The target is an anti-sigma factor antagonist. Its binding site combines loop segments with neighbouring helices and presents both hydrophobic and polar side chains.

Target sequence: MIEFESRTTDEGVAVVRPAGRLNMVAAPRLRELLRDVVDGGTTCVVVDLSATDFIDSSGLGALIAGLKAARQAGGDLRIAQPTEQVETVLALTNLNRVLRTHDSVDAAFDGR

Starting nanobody sequence: EVQLVESGGGVVQPGRSLRLSCAASGFTFSKAWMHWVRQAPGKGLEWIGNIWPQGITNYNPSLKSLVTISRDDSTNTLYLQMNSLRAEDTAIYYCARTYFGENYDDYSEYWGKGTLVTVSS

Modelled complex:
């Protein structure tokens, strides 16, 4: 079972934190949440993956969909604190070239 | 046209093993990520596991000792081997495909219709 935490910073950055496994059963909720955030007007999004201990192609698909939505709205989507498994998946799929990763949530949009 | 057809379901006694197949067509199977998911009566979807294009497998930790996922790229077939079946393994079993396009922004997924496995004495 996966949980999602969501907040908006004082600088207008949405922070979404999935806690659990982003597999094909869980990923649709992330996809919808990211879409809702962007449609609600918050176009700079950080996905905090510090509590995500597993991701597969479906979870990556949700992140890519969110990235596209954010960029189409004039913003961006960035990754913070990926776990070792997540980093491995991003490297093996070559998606680390598309999804910017950061060591912390607070630094993800420093220098915008 | 993408097609995924599961087979091998049916009624099986507790303690037995069963191998499900998923015949794939209409896409480049060797480049696709393949998944197994199940849904028991009255329950939500439960992810079983997946297999990458390179053959790497990942499993739901609660099922890891009971299942094996494999693929045969020469016949475009995905397999699920289930051992030591129990009544709680009664479910509809779905195969599914996820696919990334060349630019990684062309994500798509497709689900089969499922095959019913009933574990009953």

Residues are numbered sequentially along each chain, not by an antibody scheme. All structures and changes in binding are computed rather than measured.

In the starting model, the binder's framework lies against target loop residues R21, N23, M24, V25 and F54. CDR1 and CDR2 meet target D56 and S57, and CDR2 also covers a helical patch formed by target V89, L92 and T93. CDR3 reaches from target M24 along the helix carrying S57, G61 and K68, and across to L95. Each candidate is made from the best design so far, and its mutations are carried forward only if predicted binding improves.

## Candidate 1: N58V

The likely effect of N58V is that binding gets neither stronger nor weaker. Asparagine and valine at this CDR2 position both rest against target F54, which suggests that the contact does not need the amide. Binder W33 gains contact with target D56 without apparent benefit, and the starting design stands.

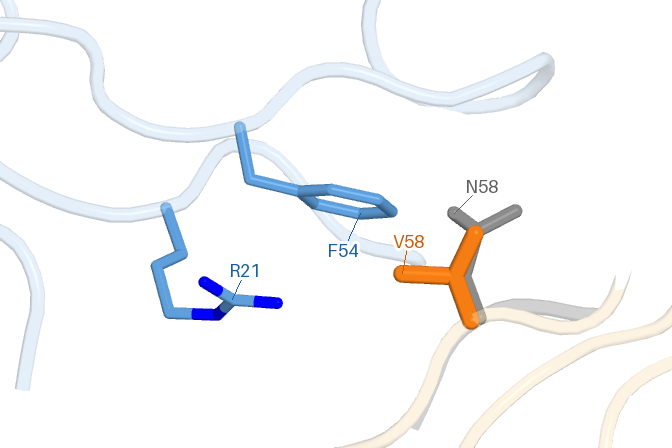
N58V near target R21 and F54, with the old side chain in gray, the new one in orange and target residues in blue. In every panel, a dashed line is a polar contact in that particular model; the text counts only contacts that most of the models share.

## Candidate 2: D105W

In predicted binding, D105W makes the binder superior to the starting design. The CDR3 aspartate touches target K68 and hydrogen-bonds to it through the binder backbone. Tryptophan gives up that bond but spreads over target I64, L67 and K68, probably burying more nonpolar helix surface. W105 is carried forward.

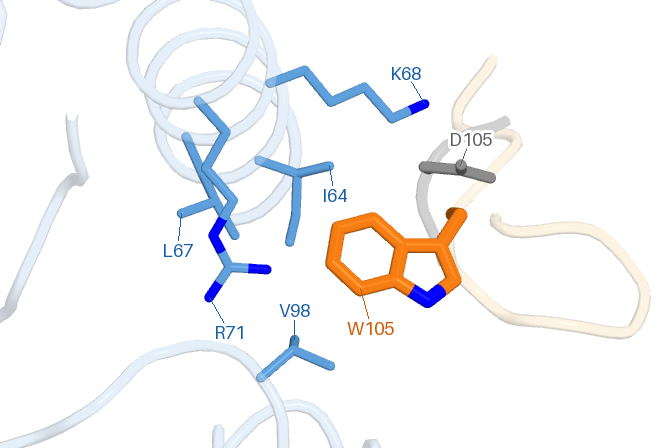
D105W beside target I64, L67, K68, R71 and V98.

## Candidate 3: N50Y, T57I and G101S

Together, N50Y, T57I and G101S seem to help predicted binding. In CDR2, N50 hydrogen-bonds to target D56, whereas Y50 lies against both D56 and S57. New hydrogen bonds link binder H35 to target S57 and binder W47 to target D56, suggesting a closer fit. Binder positions 57 (CDR2) and 101 (CDR3) make no lasting target contact before or after. This candidate cannot apportion the credit, and all three mutations are kept.

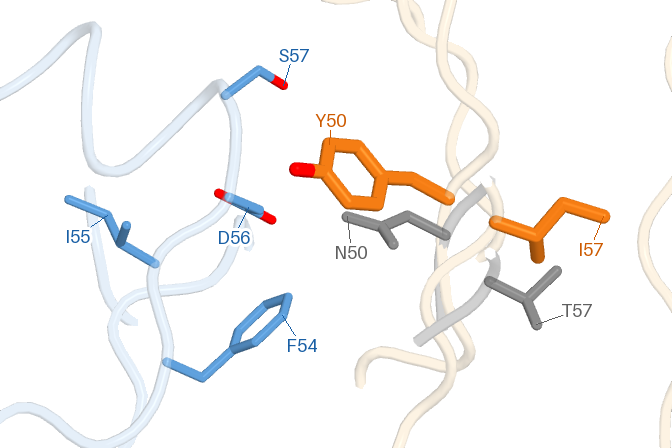
N50Y and T57I with target F54, I55, D56 and S57.

## Candidate 4: Y50R and W52R

The Y50R and W52R variant is expected to bind far more weakly than the best design so far. It removes the CDR2 rings that cover target D56 and S57 and the patch at V89, L92 and T93, and no reliable bound structure emerges. Burying two flexible, charged side chains is probably costly, even near an aspartate.

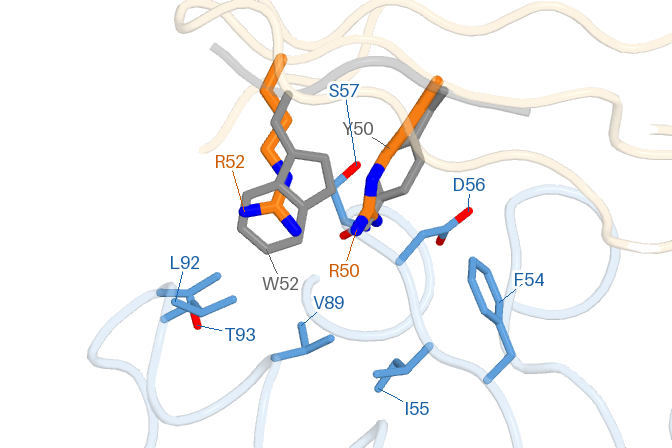
Y50R and W52R with target F54, D56, S57, V89, L92 and T93.

## Candidate 5: Y104F

The predicted effect of Y104F is that binding gets much weaker. This CDR3 ring keeps its contact with target L95 and adds N94, while binder W47 loses its hold on target M24 and D56. The tyrosine makes no target hydrogen bond in the best design so far, so local contacts do not explain the large cost of removing its hydroxyl.

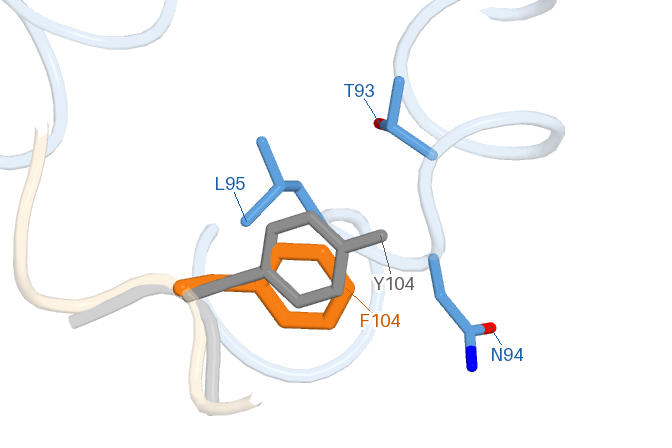
Y104F beside target T93, N94 and L95.

## Candidate 6: W33N and Y107H

In modelled binding, W33N with Y107H makes the binder far inferior to the best design so far. Beforehand, CDR1 W33 rests on target S57, and CDR3 Y107 covers target S58 and G61, hydrogen-bonding to S58. The variant cannot be placed with confidence. Its smaller polar side chains may leave this helix poorly covered.

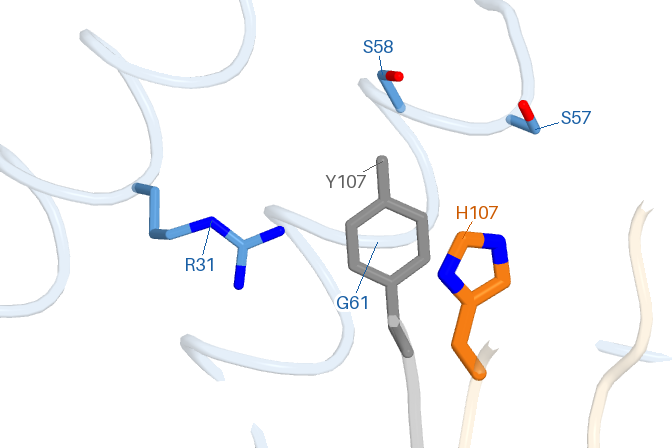
Y107H with target R31, S57, S58 and G61.

## Candidate 7: W33H and Y107T

The W33H and Y107T pair seems to hurt predicted binding severely. H33 keeps the tryptophan's contact with target S57 and adds a hydrogen bond. T107 trades the tyrosine's bond to target S58 for one to R31 and touches target G61 and I64. Binder W47 loses target M24 and D56. The new hydrogen bonds apparently cannot make up for the larger rings and the lost framework contacts.

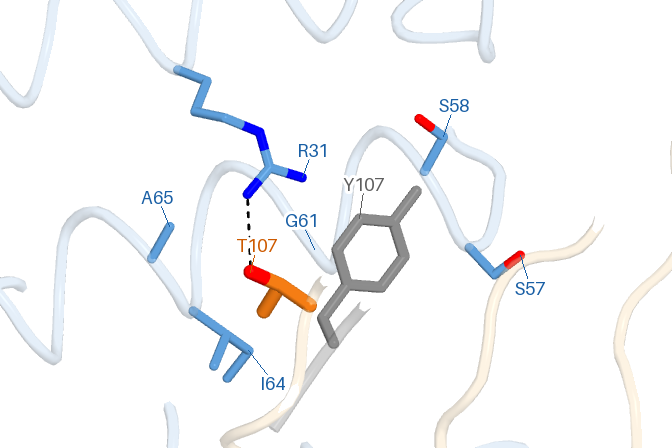
Y107T with target R31, S58, G61 and I64.

## Candidate 8: Y50R, T98V and E109Y

The variant with Y50R, T98V and E109Y is expected to show far weaker binding than the best design so far. Besides removing the ring against target D56 and S57, it alters polar groups in CDR3. T98 hydrogen-bonds to target S57, while E109 forms a salt bridge with target R31 and a hydrogen bond to S58. Valine lacks the hydroxyl and tyrosine the charge, but with no dependable model of the complex, any of the three could be responsible.

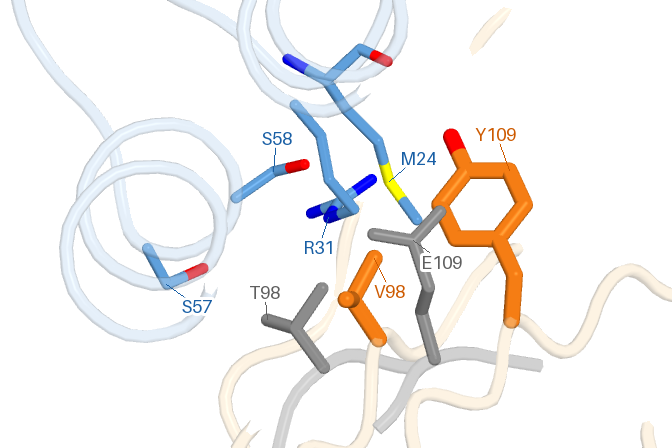
E109Y and T98V laid onto the earlier design's pose, near target M24, R31, S57 and S58.

## Candidate 9: Y50N

The likely effect of the reversion Y50N is that binding gets weaker. Asparagine regains its hydrogen bond to target D56, but the ring's packing disappears, as do the bonds from binder H35 and W47 to target S57 and D56. Because binder I57 and S101 remain, this isolates a benefit of Y50, which may help seat its neighbours. The tyrosine stays.

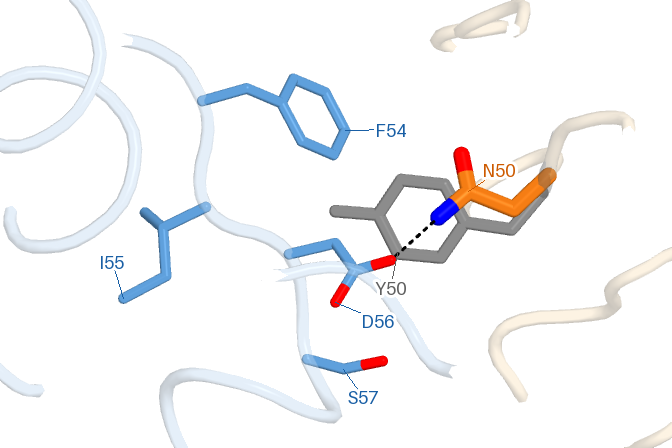
Y50N with target F54, I55, D56 and S57.

## Candidate 10: F100L, Y107V and E109H

In predicted binding, F100L, Y107V and E109H leave the binder far behind the best design so far. F100 normally lies against target S57, L60, G61 and L95, Y107 covers target S58 and G61, and E109 pairs with target R31. The variant's position on the target is uncertain. Losing aromatic surface and the negative charge together plausibly loosens CDR3's grip.

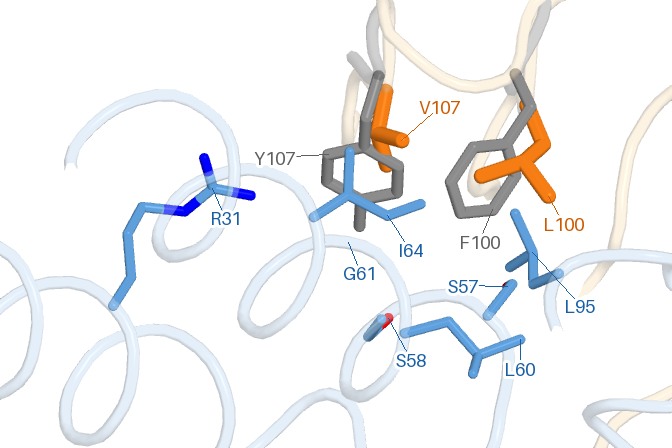
F100L and Y107V with target S57, S58, L60, G61 and L95.

## Candidate 11: Y50R and W52F

Combining Y50R with W52F seems to hurt greatly in the prediction, which yields no trustworthy complex. Keeping a ring at binder position 52 is therefore not enough. Arginine may fit poorly where Y50 meets target D56 and S57, or phenylalanine may cover target V89, L92 and T93 less well than tryptophan.

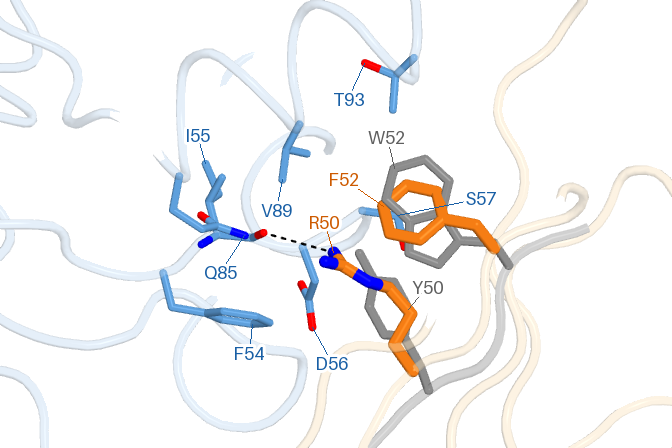
Y50R and W52F with target F54, D56, S57, V89 and T93.

## Candidate 12: Y107F

The Y107F variant is expected to bind on par with the best design so far. Phenylalanine loses the hydrogen bond to target S58 but still covers S58 and G61 and also reaches S57. Binder T98 loses contact with target M24. The ring seems to matter more than the hydroxyl, perhaps because glycine leaves a flat helix surface exposed. Y107 is retained.

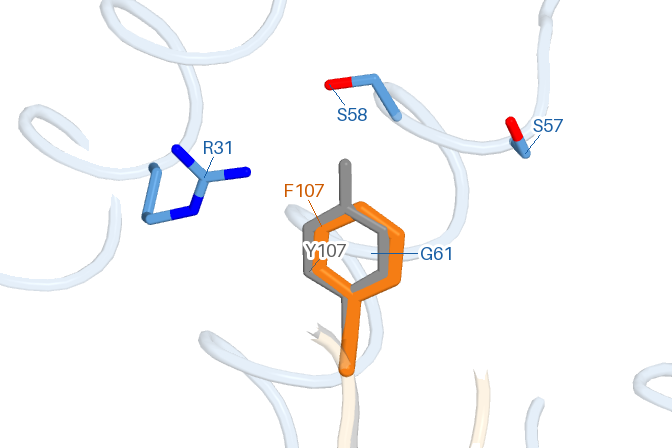
Y107F with target R31, S57, S58 and G61.

## Candidate 13: Y59I and Y104A

The computed effect of Y59I with Y104A is much weaker binding. In CDR2, Y59 only grazes target R21, and isoleucine makes no consistent contact. A104 merely brushes target I64 and L95, whereas the tyrosine sits against L95. Binder W47 again loses target M24 and D56. Removing the ring at position 104 is a plausible cause, though it is not isolated here.

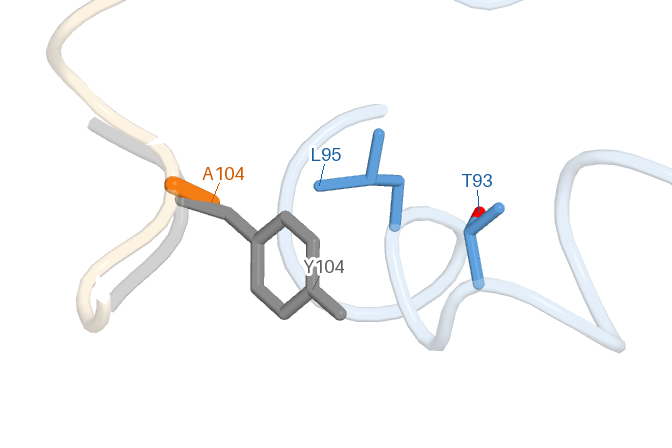
Y104A beside target T93 and L95.

## Candidate 14: T98F

In modelled binding, T98F makes the binder far inferior to the best design so far. Threonine fits against target M24 and hydrogen-bonds to target S57, while the variant has no convincing bound arrangement. Phenylalanine cannot make that bond and is probably too bulky for the space.

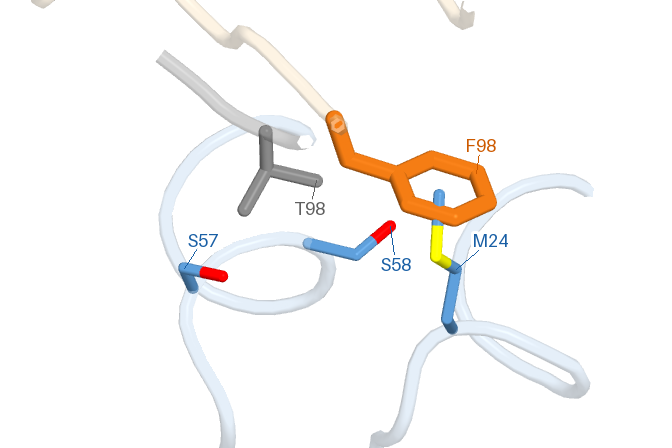
T98F laid onto the earlier design's pose, near target M24, S57 and S58.

## Candidate 15: I56R and N58D

The I56R and N58D pair seems to help predicted binding. Contacts at these CDR2 positions hardly change: residue 56 still skims target L92, and residue 58 still rests on target F54. Binder W33 gains contact with target T93, which may reflect a small shift in fit, but the contacts do not clearly explain the improvement. Both mutations are carried forward.

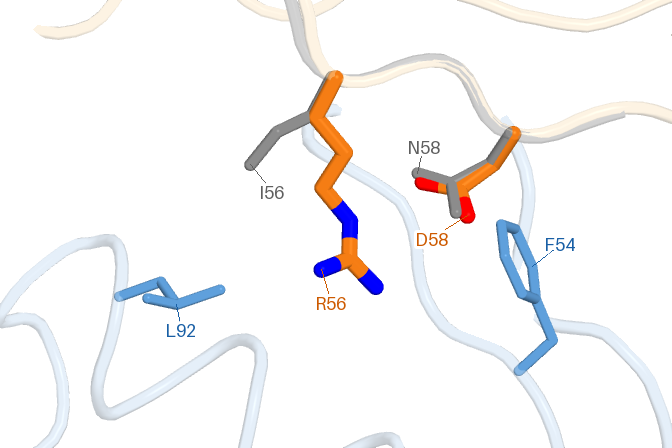
N58D and I56R with target F54 and L92.

## Candidate 16: A96T, Y104Q and D106I

The variant with A96T, Y104Q and D106I is expected to bind far more weakly than the best design so far. In the unmutated CDR3, A96 touches target M24, Y104 lies against target L95, and D106 forms a salt bridge with target K68. The new contacts cannot be modelled reliably. Crowding near target M24, loss of the ring and loss of the charge could each contribute.

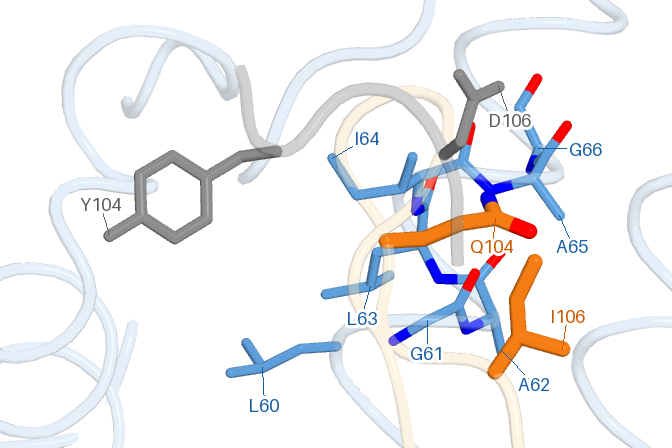
Y104Q and D106I laid onto the earlier design's pose, with target L60 through G66.

## Candidate 17: T98F and Y104S

The likely effect of T98F with Y104S is that binding gets much weaker. The pair removes the hydroxyl bonded to target S57 and the ring against target L95, and no credible complex results. T98F alone already causes a large predicted loss, so the contribution of Y104S is unknown.

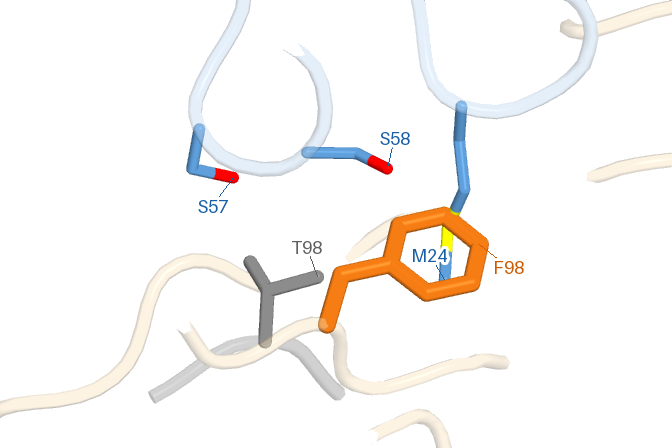
T98F laid onto the earlier design's pose, with target M24, S57 and S58.

## The resulting design

Candidate 15 is the best overall, carrying N50Y, I56R, T57I, N58D, G101S and D105W. It is predicted to bind far better than the starting nanobody, and its interface is modelled with confidence.

Final sequence: EVQLVESGGGVVQPGRSLRLSCAASGFTFSKAWMHWVRQAPGKGLEWIGYIWPQGRIDYNPSLKSLVTISRDDSTNTLYLQMNSLRAEDTAIYYCARTYFSENYWDYSEYWGKGTLVTVSS

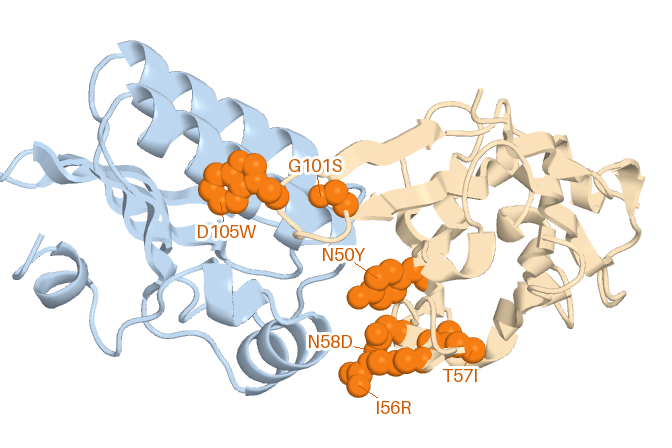
The final complex, with the target in pale blue, the binder in pale orange and side chains that differ from the start as orange spheres.

## What this target wants from a binder

The predictions favor broad aromatic coverage. Single mutations support tyrosine at binder position 50 against target D56 and S57, tryptophan at 105 beside target L67 and K68, and tyrosine over phenylalanine at 104 against target L95. At 107, either of those two rings serves over target S58 and G61. Binder W33, W52 and F100 extend this surface, although they are only mutated in combination with other residues. Framework W47, never mutated, covers the target loops from N23 to V25 and around D56.

Among these rings, the predictions favor keeping a small hydroxyl-bearing residue at binder position 98, facing target M24 and S57. With less direct evidence, they also favor acids at 106 and 109, opposite target K68 and R31. Binder position 58 is more tolerant: valine matches asparagine, and aspartate together with R56 improves predicted binding.

The predictions argue against a bulky ring at binder position 98 and against combinations that place arginine at 50, shrink the interface aromatics or remove the acidic partners. A new hydrogen bond is not a dependable substitute for lost aromatic packing on this target.